Interviewer: The target is an SCP2 domain-containing protein from Pentapetalae, possibly just one domain of it. Its site combines helices and strands, with hydrophobic side chains bordered by charged ones.

The target sequence is: MAENSTTQLKSDAIFDQMKLHLSTDDSKELIKKIGLVYQINIVPKKIRFSEKVYVVDLKKGKTKEGSYEDGKPDATFLFTDADFVKIATEKMNP

The starting minibinder, 91 residues long, is: MSDREAERAAELAAAGLKELKEKHGEGPTMPEGEDPEVMRELDNAESPEEFVQSLIDRARRESNPKRILRLMAIIAGAQLILLMAFLFSNN

Here is the predicted structure of the unmutated complex.
């Protein structure tokens, strides 16, 4: 079972939730007003796993895995998987 | 923090970042994630909008390109945190 087929991060669930929230009507007004593209690089804890890259595109209201190819993102972030999850879970209601 | 406060602060941060990016030609990069001090300052701020505005005002007054980029990175990190708070507080 090669590493290239099943790299999973705890952050994956967070990005799935972002994708859901960004698709709601409640988010459309905010997405339009922000209109920025973020690239978020997540470093896994285990050294043999590759860094994972996510794009949060607030111009289209979508997230996707992979680098932003349609230009230069407005901001690029680097997080460890643990740090990103910690921030997300501290901001969510229990 | 209320949805409206997070929304207003995130909008303000977006406007500020767009202005600063246009003037300086670069977007911010945070090599190891957000600065932990920024997280604490944002959590302790009386108003997230006032915190974001003060960072924008500092960046507008700053003449050192390296400090401007650092301030932009702080603003971008704060905006990401505010966006996550908004998105997840709707549950």
């Amino acid at each position: 079972m090669a590493e290239n087929s099943t790299t999973q991060l705890k952050s994956d669930a967070i990005f799935d939730q972002m994708k859901l929230h960004l698709s709601t009507d409640d988010s459309k007004e905010l997405i339009k007003k922000i209109g920025l593209v973020y690239q978020i690089n997540i470093v896994p804890k285990k050294i043999r796993f590759s860094e994972k890259v996510y794009v949060v595109d607030l111009k289209k209201g979508k997230t996707k895995e992979g680098s932003y190819e349609d230009g230069k993102p407005d901001a690029t972030f680097l997080f460890t998987d643990a740090d990103f999850v910690k921030i997300a879970t501290e901001k969510m209601n229990p | 923090m209320s949805d409206r406060e997070a929304e207003r602060a995130a909008e303000l941060a977006a406007a500020g970042l767009k202005e600063l990016k246009e003037k300086h030609g670069e977007g911010p990069t945070m090599p190891e994630g957000e600065d932990p001090e920024v997280m604490r300052e944002l959590d302790n701020a009386e108003s997230p909008e006032e915190f974001v505005q003060s960072l924008i005002d500092r960046a507008r007054r700053e003449s050192n390109p390296k400090r401007i980029l650092r301030l932009m990175a702080i603003i971008a990190g704060a905006q990401l945190i505010l966006l996550m708070a908004f998105l997840f507080s709707n549950n």

How should we read the results?

Designer: All structures and binding outcomes here are computational estimates, and none is measured. Each trial makes substitutions in the binder and is compared with the working design, the best one so far.

Interviewer: How does G33L+G77I fare, in a loop and helix 4?

Designer: It is far inferior by the score. The glycines originally graze target L78 and F77, respectively, and the variant has no reliable predicted pose. Added bulk or lost backbone freedom could be responsible, but neither substitution can be singled out.

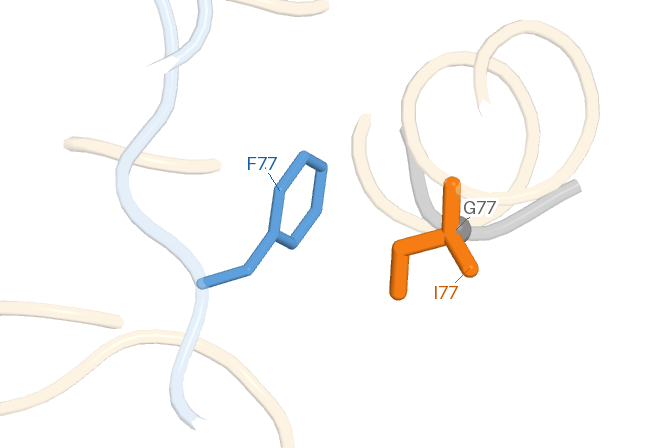
G77I beside target F77, with the old side chain gray, the new one orange and target residues blue. Throughout, dashed lines are the polar contacts of just the one model drawn; the discussion ignores those that don't recur across predictions.

Interviewer: What about L17E in helix 1?

Designer: The calculation strongly disfavors it. Leucine only brushes target L36, yet with glutamate the binder cannot be placed with confidence. A charge may be poorly tolerated beside that hydrophobic residue.

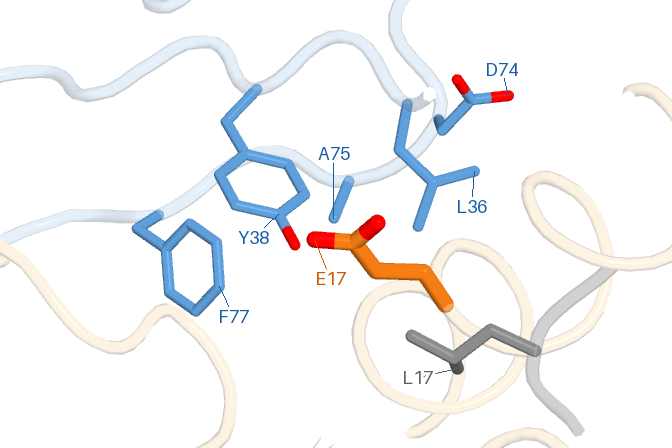
L17E, laid onto the earlier design's pose, with target L36, Y38 and F77.

Interviewer: And K21L+G77A, in helices 1 and 4?

Designer: This pair is computed to be favorable and enters the working design. Binder position 21 trades a salt bridge with target D74 for packing against it, while alanine, like glycine, just grazes target F77. Binder T29, E32 and D35 gain contacts with target T76, T80 and F79, respectively. Either substitution, or both, could account for the gain.

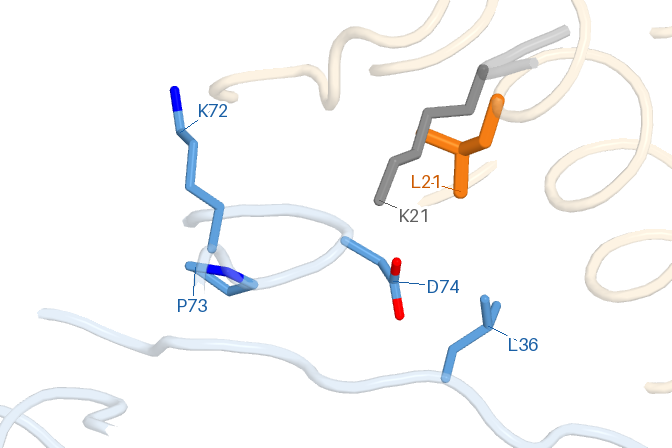
K21L with target L36, K72, P73 and D74.

Interviewer: What does D35A do in helix 2?

Designer: It is far superior by the score and is carried forward. Both side chains rest against target F79, but alanine probably avoids the cost of stripping water from a carboxylate beside an aromatic ring. Binder T29 also gains contact with target L78, binder P36 with target I87, and binder L80 with target Y38.

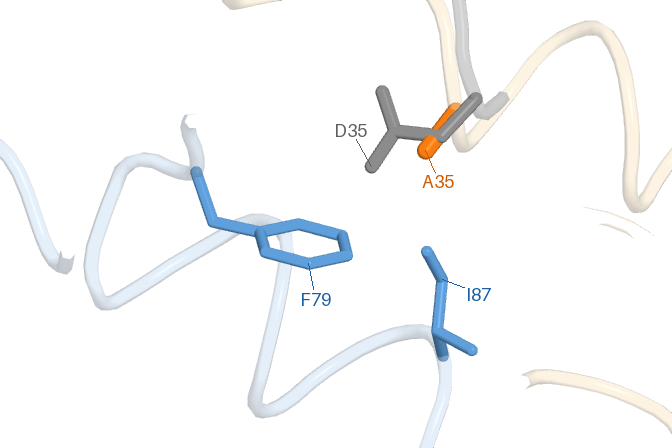
D35A with target F79 and I87.

Interviewer: How does A77L compare, in helix 4?

Designer: It is disfavored by the calculation. Leucine lies against target F77 and F79, where alanine hardly reaches F77. However, binder T29 loses target L78, and binder P36 loses target D83 and I87. The larger side chain may wedge the neighboring surfaces apart.

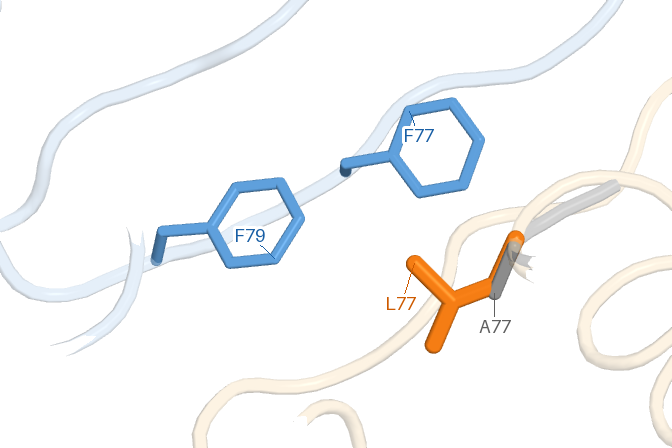
A77L with target F77 and F79.

Interviewer: What happens with A35W in helix 2?

Designer: That trial is inferior by the score. Tryptophan keeps alanine's contact with target F79, adds F77 and I87, and hydrogen-bonds to the target's L78 backbone. Its bulk seems to displace other packing, since binder P36 loses target D83 and I87, and binder L80 loses target Y38.

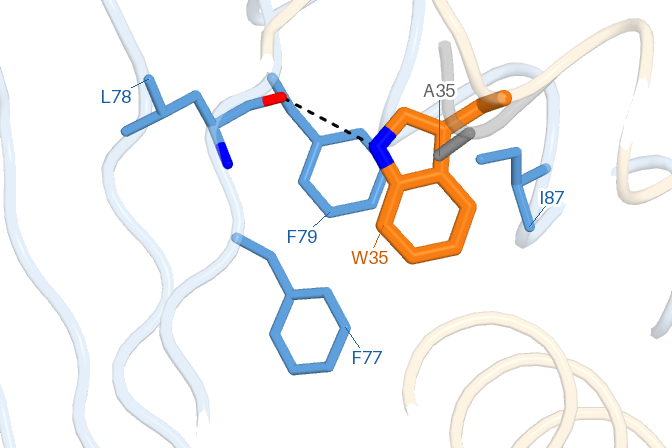
A35W with target F77, L78, F79 and I87.

Interviewer: And L80Y in helix 4?

Designer: It is computed to be unfavorable. Leucine sits among target Y38, I40, F77 and F79; tyrosine gives up F79 and reaches M18 and F84. Binder M84 meanwhile loses target F84 and I87, suggesting that the ring crowds its neighbor.

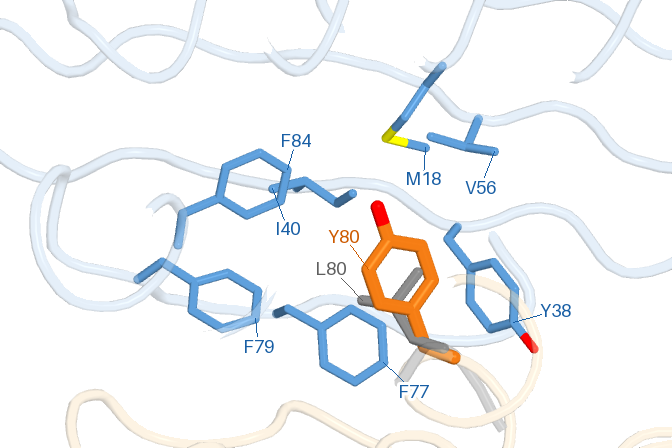
L80Y with target M18, Y38, I40, F77, F79 and F84.

Interviewer: What comes of D3R in helix 1?

Designer: The calculation favors it, so it joins the working design. Aspartate has no consistent target contact, and arginine only skims target D26. A positive charge near that acid may help, though so light a contact explains little.

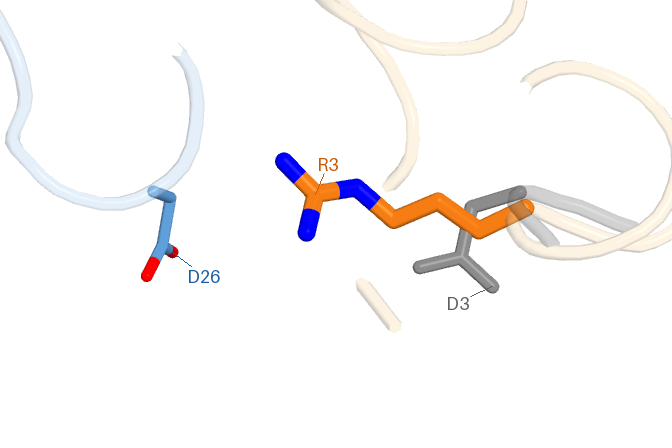
D3R with target D26.

Interviewer: How about M39R in helix 2?

Designer: By the score, it is far inferior. Methionine lies along target I87, E90 and K91. Arginine hydrogen-bonds to the target backbone at K86, I87 and E90 and touches I87 and M92, but the salt bridge from binder D43 to target K91 disappears. The new bonds apparently cannot repay that disruption.

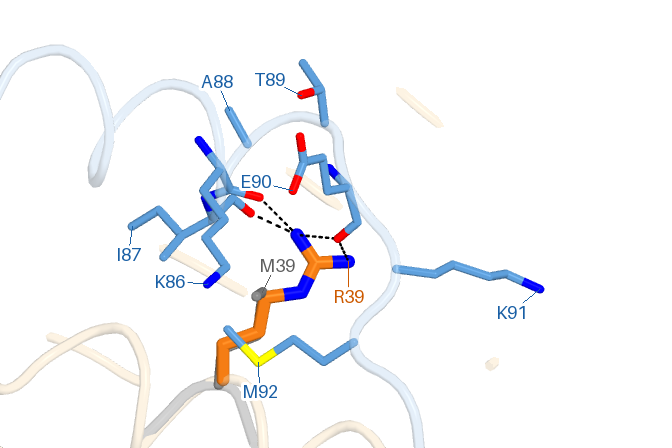
M39R with target K86, I87, E90, K91 and M92.

Interviewer: Where does A77R, in helix 4, rank?

Designer: It is computed to be strongly unfavorable. Arginine meets target F77 more fully than alanine, but binder T29, P36 and M84 lose target L78, I87 and K91, respectively. As with leucine, size is a likely problem, here perhaps compounded by charge.

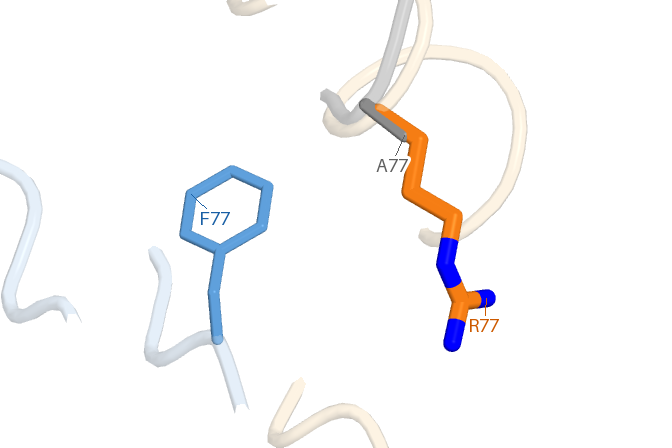
A77R with target F77.

Interviewer: And L80P+F86M, both in helix 4?

Designer: The pair is heavily disfavored by the calculation. Of leucine's partners, proline retains only target F77, while methionine keeps target L30 but loses S27. Proline lacks the backbone hydrogen donor a helix needs and may distort it, although this trial cannot separate the two effects.

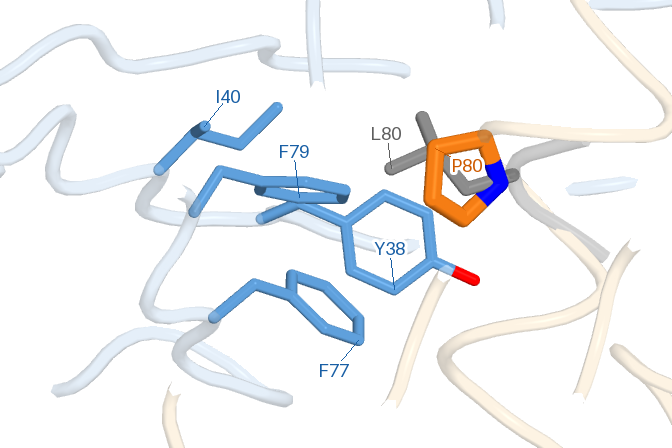
L80P with target Y38, I40, F77 and F79.

Interviewer: What does E11L do in helix 1?

Designer: It is about level by the score, so the working design stays. Leucine preserves glutamate's packing against target L30 and K33 without the salt bridge to K33, which suggests that bridge is dispensable.

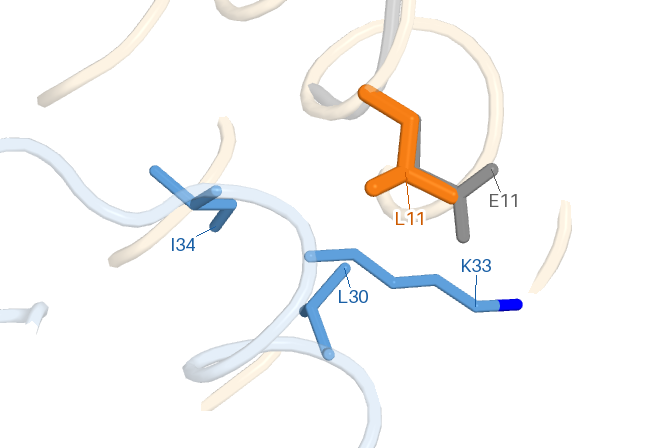
E11L with target L30, K33 and I34.

Interviewer: And E7W, on the same helix?

Designer: The calculation is essentially indifferent, and glutamate stays. Tryptophan keeps the contact with target L30 and adds E29, while binder E11 loses target L30. The gain and loss may cancel.

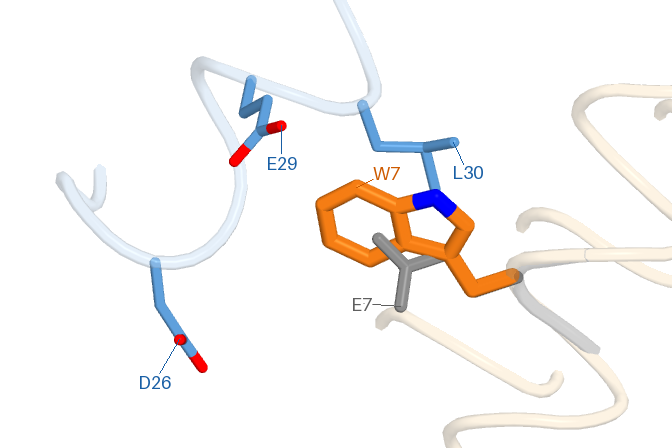
E7W with target D26, E29 and L30.

Interviewer: How does G27P+M30Y fare, in the loop after helix 1?

Designer: It is far inferior by the score. Proline settles against target D74, which glycine only brushes. Binder M30, however, has backbone hydrogen bonds to target T76 and L78 and leans on F77, whereas tyrosine merely grazes T76. Losing that pairing with the target strand is a plausible cause, and either substitution could contribute.

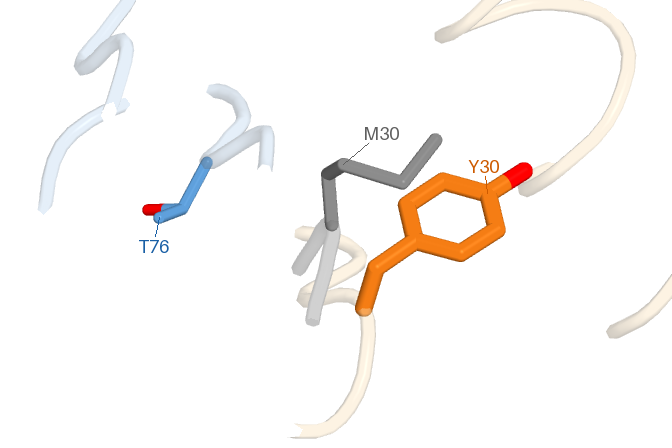
M30Y with target T76, the old binder laid onto the new pose.

Interviewer: What about L80W in helix 4?

Designer: It is disfavored by the calculation. Tryptophan reaches target M18, V56 and F84 but drops leucine's contact with F79, and binder M84 loses target F84 and A88. This echoes tyrosine, suggesting that large rings here compete with binder M84 for room.

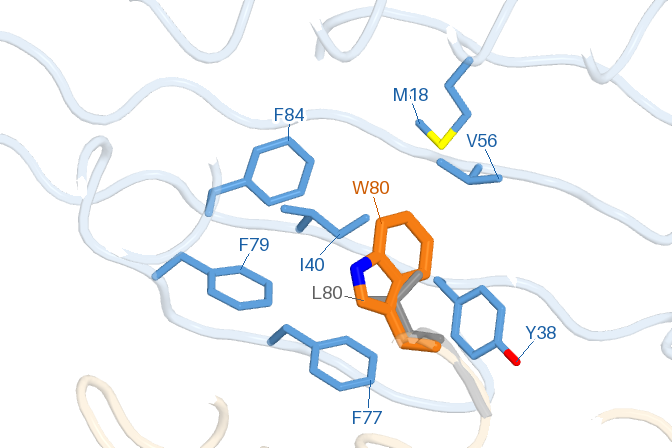
L80W with target M18, Y38, I40, V56, F77, F79 and F84.

Interviewer: And the loop substitution P28R?

Designer: It is computed to be highly unfavorable. The backbone hydrogen bond to target T76 survives, but proline's packing against target A75 goes, as does binder T29's against target L78. A new salt bridge from binder E26 to target K72 does not compensate. Proline's rigidity may hold this loop in shape.

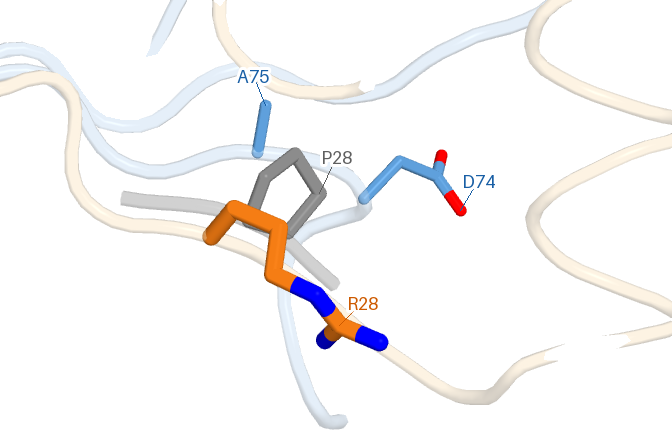
P28R with target D74 and A75.

Interviewer: What happens with E32S, further along that loop?

Designer: The result is roughly unchanged by the score, and serine is not kept. It touches target L78 in place of glutamate's partners, target V43 and T80, so those contacts appear exchangeable.

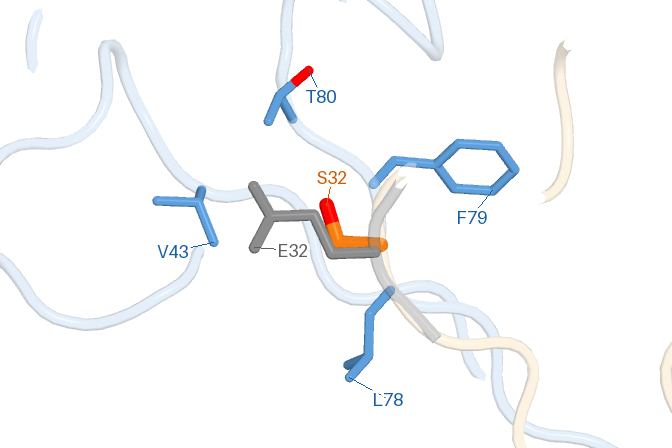
E32S with target V43, L78, F79 and T80.

Interviewer: How does P36Y compare, in helix 2?

Designer: It is computed to be about neutral, leaving proline in place. Proline rests on target D83 and I87; tyrosine contacts target K86 and I87 and hydrogen-bonds to E90. There seems to be room for a ring, without a clear benefit.

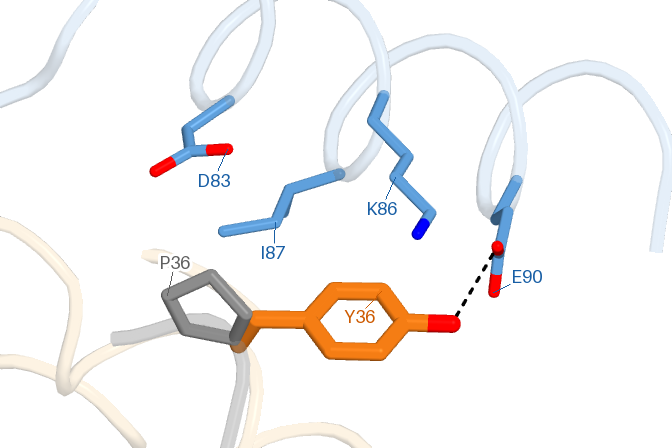
P36Y with target D83, K86, I87 and E90.

Interviewer: And A35K+F88V, in helices 2 and 4?

Designer: The calculation strongly disfavors the pair. Lysine keeps alanine's contact with target F79, adds I87 and bonds to the L78 backbone, but brings charge to a hydrophobic patch. Phenylalanine nestles among target Q17, M18, H21, A88, K91 and M92, whereas valine scarcely reaches I14 and M18. Both changes could hurt, and their shares are unknown.

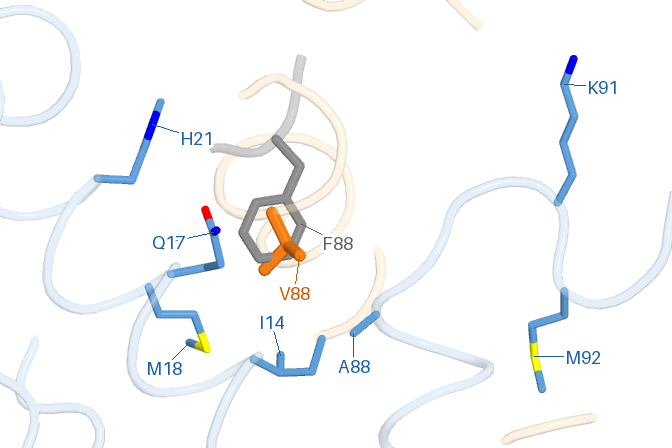
F88V with target I14, Q17, M18, H21, A88, K91 and M92.

Interviewer: Which design ranks highest overall?

Designer: The one carrying D3R+K21L+D35A+G77A. It is far superior to the start by the score, and its interface is predicted with confidence.

Its sequence is: MSRREAERAAELAAAGLKELLEKHGEGPTMPEGEAPEVMRELDNAESPEEFVQSLIDRARRESNPKRILRLMAIIAAAQLILLMAFLFSNN

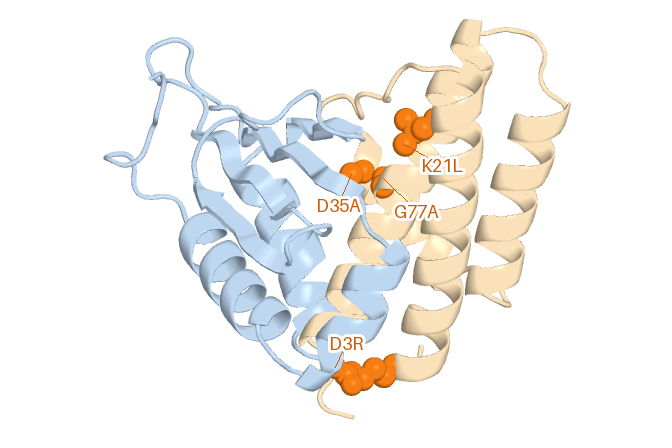
The final complex, with the target pale blue, the binder pale orange and side chains that differ from the start as orange spheres.

Interviewer: So what does this target want from a binder?

Designer: The predictions favor a closely fitted hydrophobic face. On binder helix 4, L80 covers target Y38, I40, F77 and F79, while binder M84, L87 and F88 meet the target helices. Leucine is preferred to a large ring at binder position 80. Alanine is the preferred residue among those tried at binder position 35, beside target F79, and it outranks leucine and arginine at position 77.

They also favor a loop paired with the target strand at T76 and L78, through binder P28 and M30, and methionine over arginine at binder position 39. Arginine is preferred to aspartate at binder position 3, near target D26, while leucine at 21 is supported only together with G77A. Binder positions 7, 11, 32 and 36 tolerate the substitutions tried.

The calculations argue against charge at binder positions 17 and 35, extra bulk at 35, 77 and 80, and disturbing the paired loop. Proline at 80 and a small residue at 88 are suspect too, though each appears only in a pair. A side chain that gains contacts of its own can still weaken predicted binding when its neighbors lose theirs.